Mutating a minibinder against a CinA C-terminal domain-containing protein

The target is a CinA C-terminal domain-containing protein from Bacteroidota.

Target sequence: MKNYEHIGYCRNDWEKIAAIMIKRKETIAVAESVTAGLLQFCLSLTTNASKFFQGGITAFNLGQKARHLLVEPIQAETDNCVSEFTAAAMALEVCRMFSSQWGIGVTGYASPVPESRNAIFCYYAIVKNQCLIKKGKISFGKKIKDLLPQQYYTEAICTQLLRILHK

Starting minibinder sequence: MSKQAKKALKELKKYYKKFSNDKEEEKYLKKAVKILKRFYKKYPDDNYIIAFLQYAKRRLRDVRARLRQ

The two are predicted to dock like this:
């Protein structure tokens, strides 16, 4: 039995997501950049993950987002791939890649850089059946203690997905 | 991103626009593939140029498939 106590604040919510999706016979795939595989890892740790989690990809630069996720490189270059549009494109294509009903895309910053004027944030998108269900921005600041930006983003996305599933 | 990959995107930008139909997109993508093949010939080990060429080729195949429907 795997021990989930070390995944952080959202571990129980990931199990709820898994249970709901398995009951509905629905599947999910994720396309990551800034979260660097953490969404995939959290999904993989859930009970009976193989019944609903199809897989994912981490595409860590513009070229790989273009090549694997069909992100249009001219537009993506203008904002360093950090936009709602790019997150949505990632979410849509990962659904096609893994034949899943649900897709998540996430792109953003985990450290201060000139391109973001030292701001730390991400954009995410959640799609179902080729339809954009939710998009948003998650900002990270020093008031958030005990979490890396990647952990914070992953937990916020978990909360949003669970909220969507309860509707 | 490499200087040559940035230059390649700059050249593509000259032809890139919001397309009103698949025929216009196909026309752009044919030009994009031609430009990216020229860059690939000069810089065959540039991972961005390789990736952009693969992207453009896939988009072109998809558009052509839609046009044949």
């Amino acid at each position: 039995m795997k021990n989930y106590e070390h995944i952080g604040y959202c571990r129980n919510d990931w199990e709820k997501i898994a249970a709901i999706m398995i009951k509905r016979k629905e599947t999910i795939a994720v396309a990551e950049s800034v979260t660097a595989g953490l969404l995939q890892f959290c999904l993989s740790l859930t009970t009976n993950a193989s019944k609903f989690f199809q897989g994912g990809i981490t595409a860590f630069n513009l070229g790989q987002k273009a090549r694997h996720l069909l992100v249009e490189p001219i537009q993506a270059e203008t904002d360093n791939c950090v936009s709602e549009f790019t997150a949505a494109a990632m979410a849509l294509e990962v659904c096609r890649m893994f034949s899943s009903q649900w897709g998540i895309g996430v792109t953003g910053y985990a450290s201060p850089v000139p391109e973001s004027r030292n701001a730390i944030f991400c954009y995410y998108a959640i799609v179902k059946n080729q339809c954009l269900i939710k998009k948003g921005k998650i900002s990270f600041g020093k008031k958030i203690k005990d979490l890396l930006p990647q952990q914070y983003y992953t937990e916020a996305i978990c909360t949003q997905l669970l909220r969507i599933l309860h509707k | 991103m490499s200087k040559q990959a940035k230059k390649a995107l700059k050249e593509l930008k000259k032809y890139y626009k919001k397309f009103s139909n698949d025929k216009e997109e196909e026309k752009y993508l044919k030009k994009a593939v031609k430009i990216l093949k020229r860059f690939y010939k000069k810089y065959p080990d540039d991972n961005y140029i390789i990736a952009f060429l693969q992207y453009a080729k896939r988009r072109l195949r998809d558009v052509r498939a839609r046009l044949r429907q």

All structures and binding effects described here were inferred by computation, not observed in experiments.

Round 1. With R59K/D62E in the binder's third helix, computed binding stayed about level, and the starting design remained the baseline. R59 and D62 had only grazed target L70. E62 still did, while K59 made no lasting contact. Both mutations preserved charge at the edge of the interface, which probably explains their small effect.

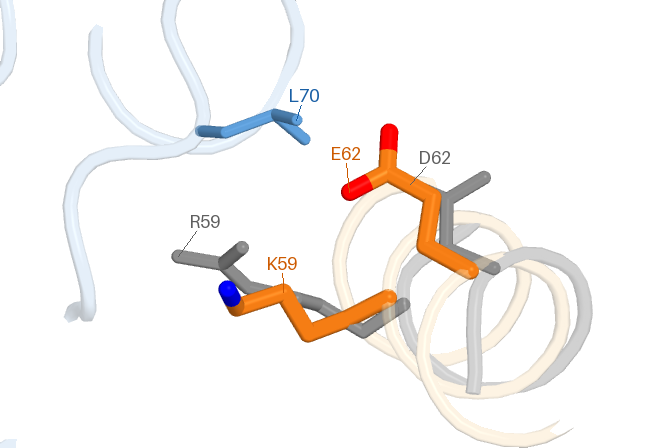
R59K and D62E near target L70, with old side chains in gray, new ones in orange and target residues in blue. Each close-up shows one of several predicted models, with close polar atoms joined by dashes; the text goes by what most predictions agree on, which may be fewer bonds.

Round 2. K13E/R58M was disfavored by the calculation and dropped. In the binder's first helix, E13 lay against target I74 as K13 had. In the third, M58 kept the packing of R58 on target L70 but, being uncharged, lost its salt bridge to target E93. That loss or the charge reversal at position 13 could have been responsible.

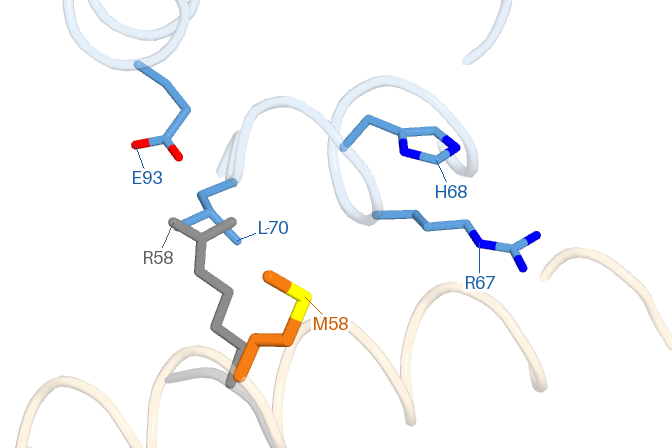
R58M beside target R67, H68, L70 and E93.

Round 3. Computed binding went up with A51G/R58N, both in the third helix, and this became the baseline. A51 had pressed against target G63 and R67, whereas G51 only brushed them and A66. N58 gave up the bridge to target E93 and barely reached R67 and L70. Elsewhere, binder I50 gained packing on target R67 and binder D62 paired with target R96, while binder L12 loosened from target I74 and binder Q54 lost its hydrogen bond to R67. Smaller side chains may have let the helix settle differently, although neither mutation was tested alone.

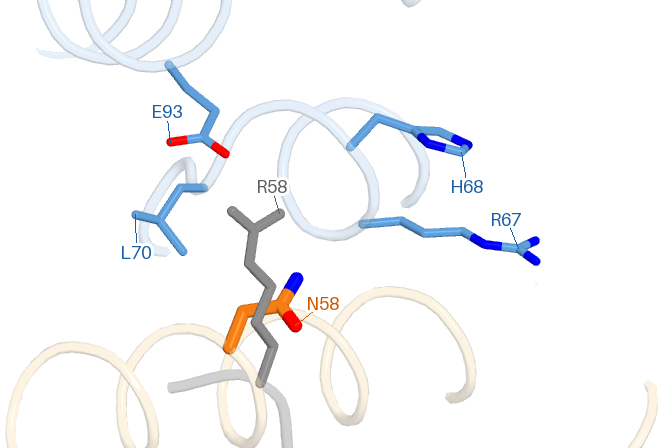
R58N beside target R67, H68, L70 and E93.

Round 4. The calculation favored Q54T/N58R/D62I, again in the third helix, and all were carried into the new baseline. T54 packed on target R67, as Q54 had. The restored R58 regained its packing on target L70 and its bridge to E93, despite lying near the positive R96. I62 gave up the bridge from D62 to target R96 and just touched L70. Arginine's long stalk and charged tip suit this mixed surface, but its share of the gain was not isolated.

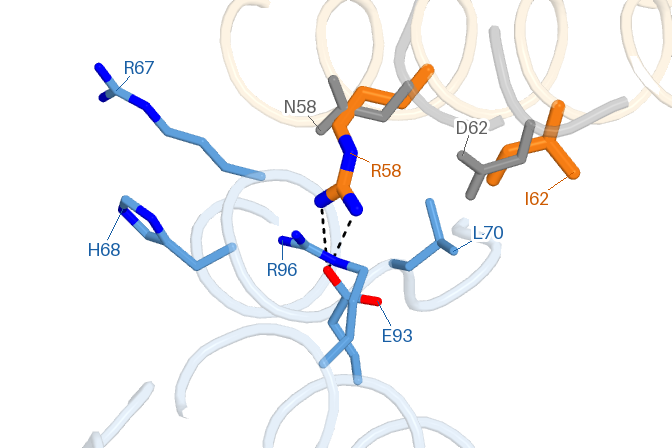
N58R and D62I with target R67, H68, L70, E93 and R96.

Round 5. G51R/F52M, in the third helix, sent computed binding sharply down and was discarded. No reliable bound arrangement emerged. In the baseline, G51 sat by target G63, A66 and R67, and F52 rested on target L62 and P73. Arginine may have been too large, and repelled by R67, while methionine lacked the flat ring of phenylalanine.

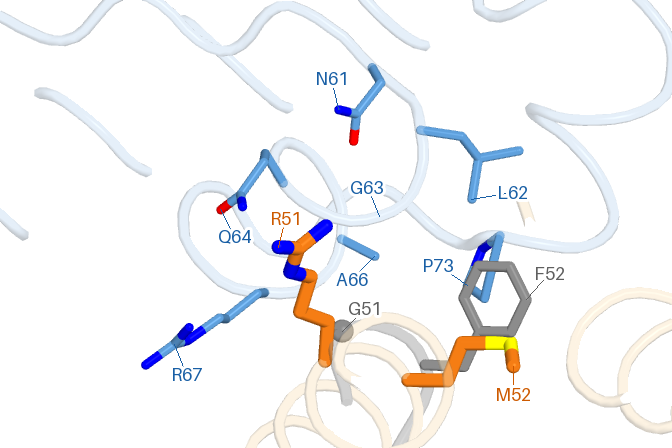
G51R and F52M with target L62, G63, A66, R67 and P73.

Round 6. G51T/F52D/T54R was strongly disfavored and set aside. The complex could not be modelled with confidence, so any explanation rests on the baseline. There, these mutations would put a branched side chain close to target G63, an acid against nonpolar L62 and P73, and a positive charge beside R67.

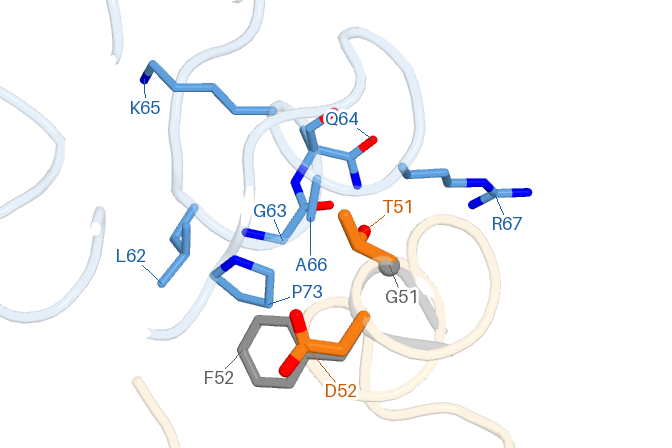
G51T and F52D, overlaid on the baseline pose, near target L62, G63, R67 and P73.

Round 7. S20E/N47G left computed binding essentially unchanged, and the baseline stood. Binder position 20, in a loop, had no steady hold on the target with either residue. In the third helix, N47 had skimmed target G63, Q64 and R67, and G47 still skimmed G63 and Q64. Binder L9 gained packing on target I74, with no evident benefit.

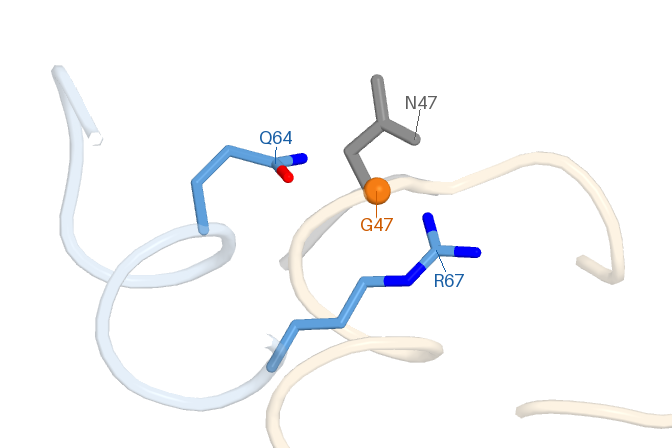
N47G near target Q64 and R67.

Round 8. Computed binding went down with M1Q/L12F, which was not kept. At the binder's N-terminus, Q1 grazed target L62 and E77 just as M1 had. In the first helix, F12 packed on target P73 and I74, whereas L12 had hardly reached I74. However, binder K13 lost the salt bridge it made to target E77 in the baseline, and binder Y16 lost its packing and hydrogen bond with target E72. The larger ring may have displaced its neighbors.

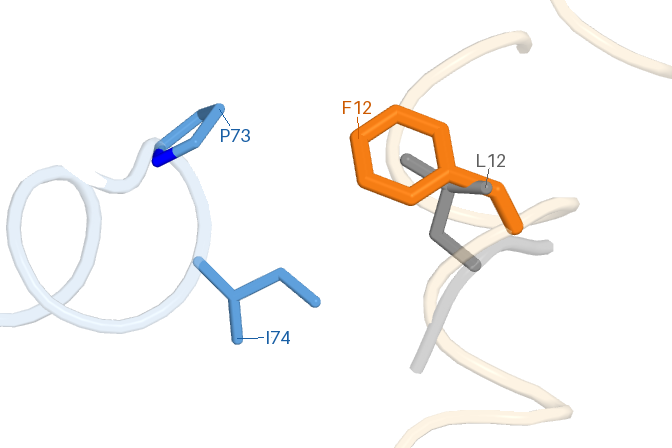
L12F beside target P73 and I74.

Round 9. L9A/L12T, in the first helix, brought a large fall in computed binding and was rejected. L9 had covered target P73 and E77, but A9 scarcely reached E77. T12, like L12, only brushed target I74, and the bridge from binder K13 to target E77 disappeared. Removing both leucines probably cost nonpolar packing and may have loosened the binder's own fold.

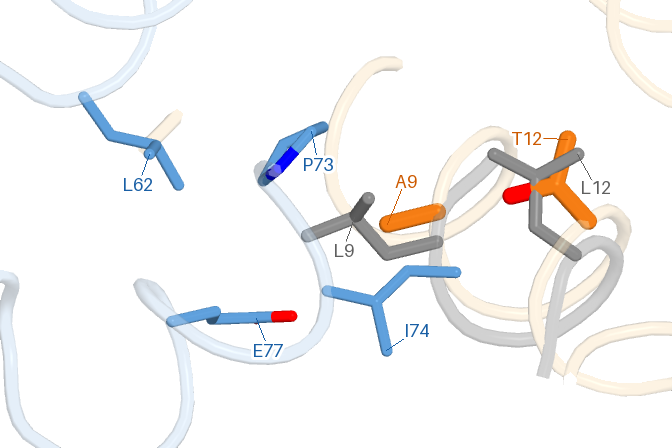
L9A and L12T with target L62, P73, I74 and E77.

Round 10. The calculation disfavored M1R/T54A/R58Q, leaving the baseline in place. R1 lost the light contacts of M1, while A54 still packed on target R67. Q58 stayed on target L70 and hydrogen-bonded to the backbone of R67, but could not form a salt bridge with E93. Binder K13 also parted from target E77. The new hydrogen bond apparently did not repay the lost charge pairs.

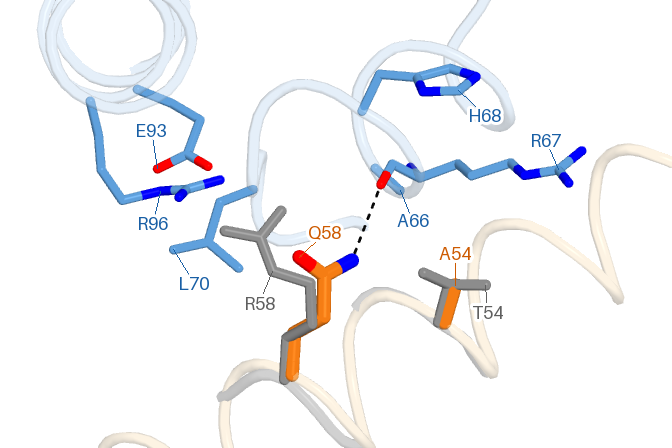
T54A and R58Q near target R67, L70, E93 and R96.

Round 11. With Y16E/Y55M/R58M, computed binding went far down, and none was retained. In the loop after the binder's first helix, E16 kept contact with target I74 but lost the tyrosine's hold on E72, a fellow acid. In the third helix, Y55 had spanned target A66, L70, V71, E72 and P73, and M55 let go of V71 and E72. M58 lost the bridge to target E93. New contacts, from binder F52 to target A66 and from binder R59 to the backbone of target L70, evidently did not compensate.

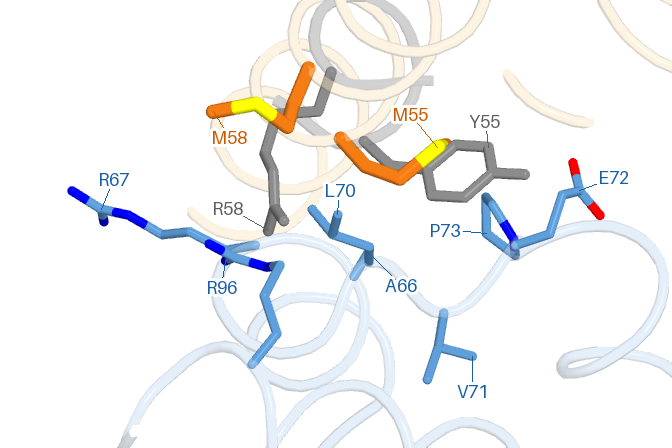
Y55M and R58M with target A66, L70, V71, E72, P73 and R96.

Round 12. L9I/R38K made little difference to computed binding and was not adopted. I9 kept the leucine's packing on target P73 and E77 and added I74, which binder L12 now also packed against. Position 38, in the binder's second helix, stayed clear of the target. A nonpolar side chain of similar size thus seemed acceptable at position 9.

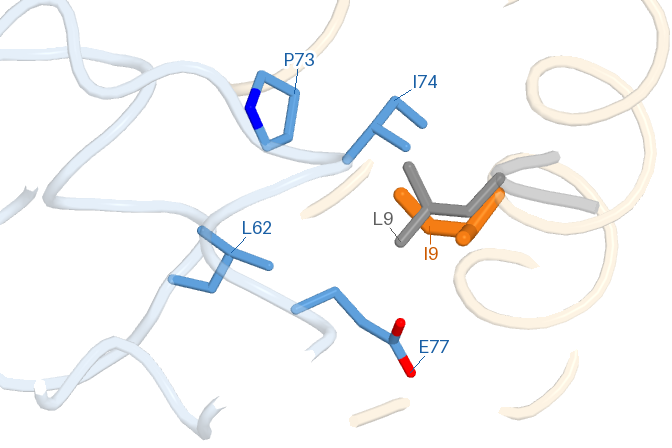
L9I with target L62, P73, I74 and E77.

Round 13. Y16H/F52Y/T54Q lowered computed binding, so the baseline was kept. H16 stayed on target I74 but lost both the packing and the hydrogen bond with E72. Y52 preserved the packing on target L62 and P73, Q54 added a hydrogen bond to target R67, and binder L9 and L12 gained packing on I74. Losing E72 was the most visible cost, though the extra hydroxyl at position 52 may also have mattered.

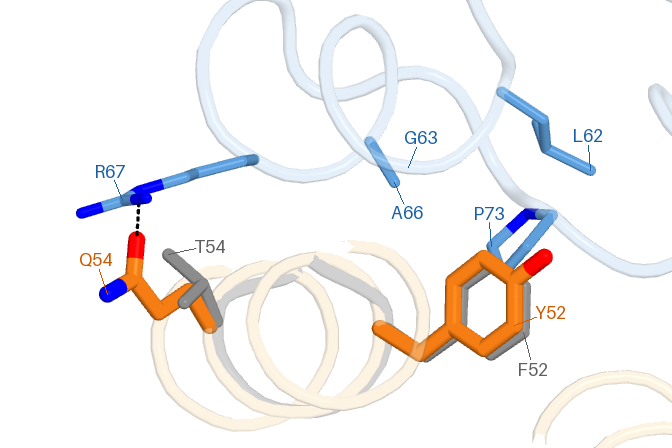
F52Y and T54Q near target L62, A66, R67 and P73.

Round 14. L12R/K13R/Y55F was heavily disfavored by the calculation and abandoned. With no dependable model of the complex, the cause was uncertain. R12 put a charge where leucine had bordered nonpolar target I74, R13 altered the partner of target E77, and F55 removed the hydroxyl from a ring lying along target L70 to P73.

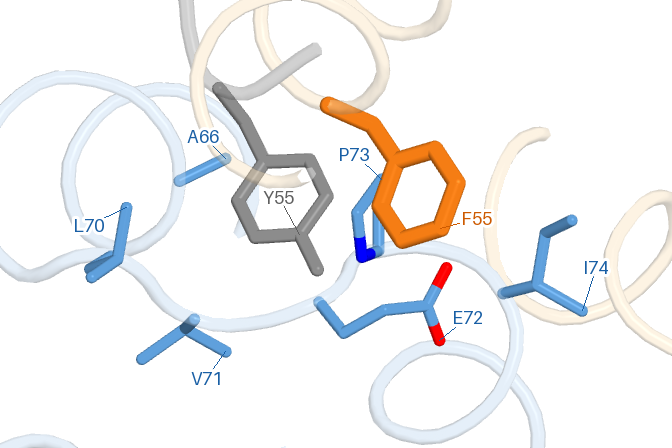
Y55F, overlaid on the baseline pose, with target A66 and L70 through I74.

Round 15. Computed binding went down with G51A/R59M in the third helix, and the baseline held. A51 again pressed on target G63 and R67, and M59 packed on target L70, which R59 had only grazed. Binder I50, however, lost its packing on R67. Together with round 3, this suggested that even a methyl group at position 51 changed how the helix sat, although M59 could have contributed.

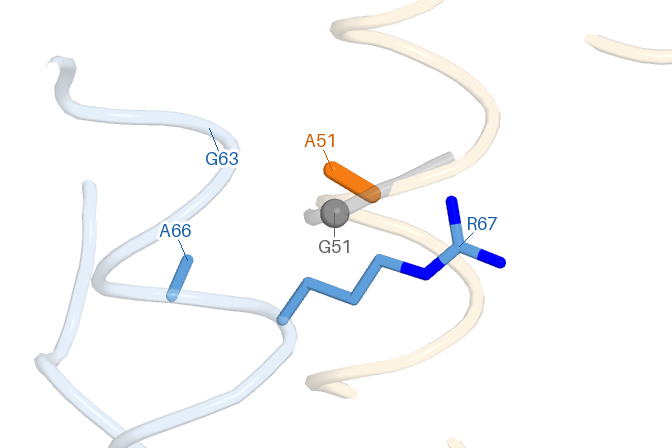
G51A beside target G63, A66 and R67.

Round 16. L12D/Y16K/Y28H was disfavored and went no further. K16 replaced the tyrosine's hydrogen bond and packing at target E72 with a salt bridge, and stayed on I74. D12 and binder L9 also packed on target I74, while H28, in the second helix, lost the faint contact Y28 had made there. Binder K13 lost its bridge to target E77. An acid against isoleucine was probably a poor match.

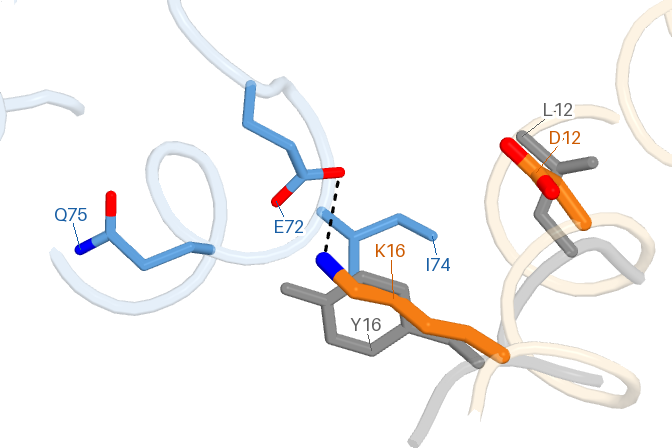
L12D and Y16K with target E72, I74 and Q75.

Round 17. L9W/F52I drove computed binding steeply down and was discarded. W9 reached target L62 and I74 in addition to P73 and E77. But I52 kept only target P73, releasing L62, and binder Y48, in the third helix, came away from target G63. The bulky tryptophan may have wedged the surfaces apart, or isoleucine may have filled the phenylalanine's place poorly.

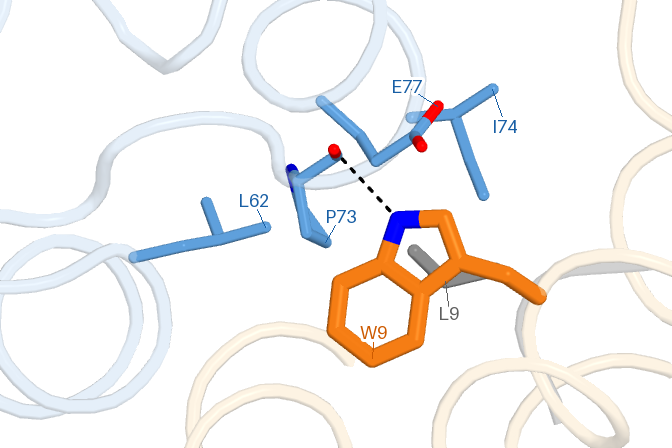
L9W with target L62, P73, I74 and E77.

Round 18. The calculation strongly disfavored L9Y/Y55L, and the baseline was unchanged. Y9 hydrogen-bonded to the backbone of target I74 and packed on I74 and E77, but left P73. Binder K13 lost its bridge to target E77, and binder Y16 its hydrogen bond to target E72. L55 touched the same target residues as Y55, so its contacts did not explain the fall, though leucine offers less surface than an aromatic ring.

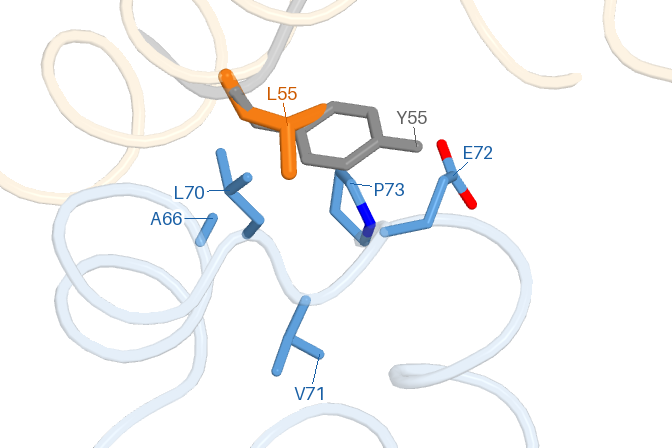
Y55L with target A66, L70, V71, E72 and P73.

Round 19. Computed binding dropped greatly with L12T/F52L/Y55E, which was rejected. No trustworthy bound structure was obtained. The mutations shortened the binder side chain near target I74, removed the rings on either side of target P73, and introduced an acid near target E72. Any of these could have destabilized the complex.

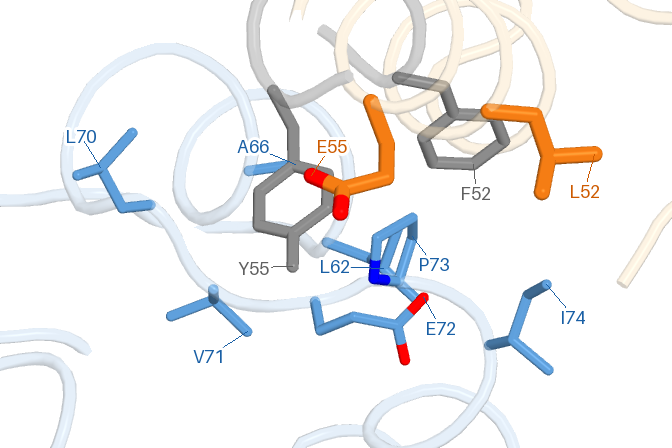
F52L and Y55E, overlaid on the baseline pose, near target L62, L70, E72 and P73.

The best design was the baseline from round 4, which differed from the start by A51G/Q54T/D62I. Its predicted binding was better than that of the start, and its interface was modelled with confidence.

Final minibinder sequence: MSKQAKKALKELKKYYKKFSNDKEEEKYLKKAVKILKRFYKKYPDDNYIIGFLTYAKRRLRIVRARLRQ

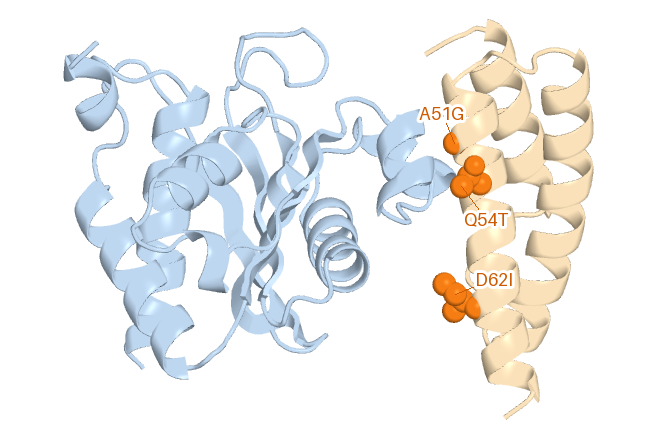
The final complex, with the target in pale blue, the binder in pale orange and side chains that differ from the start as orange spheres.

Because mutations came in groups, the preferences at single positions remain inferences. The predictions favored nonpolar cover around target P73, supplied by binder F52, Y55 and a medium-sized leucine or isoleucine at position 9. Binder Y48 rested on target N61 and G63, and binder I50 and T54 on target R67, with glycine apparently best at the tight position 51. Around this center, the favored design paired binder K13 with target E77, Y16 with target E72, and R58 with target E93, each also packing on target I74 or L70. Binder positions 20, 38 and 47 tolerated the substitutions tried.

The predictions argued against enlarging position 51, replacing F52, Y55 or Y16, putting alanine or an aromatic ring at position 9, and exchanging L12 for a polar or bulkier residue. Added contacts were generally disfavored when they came at the expense of existing ones.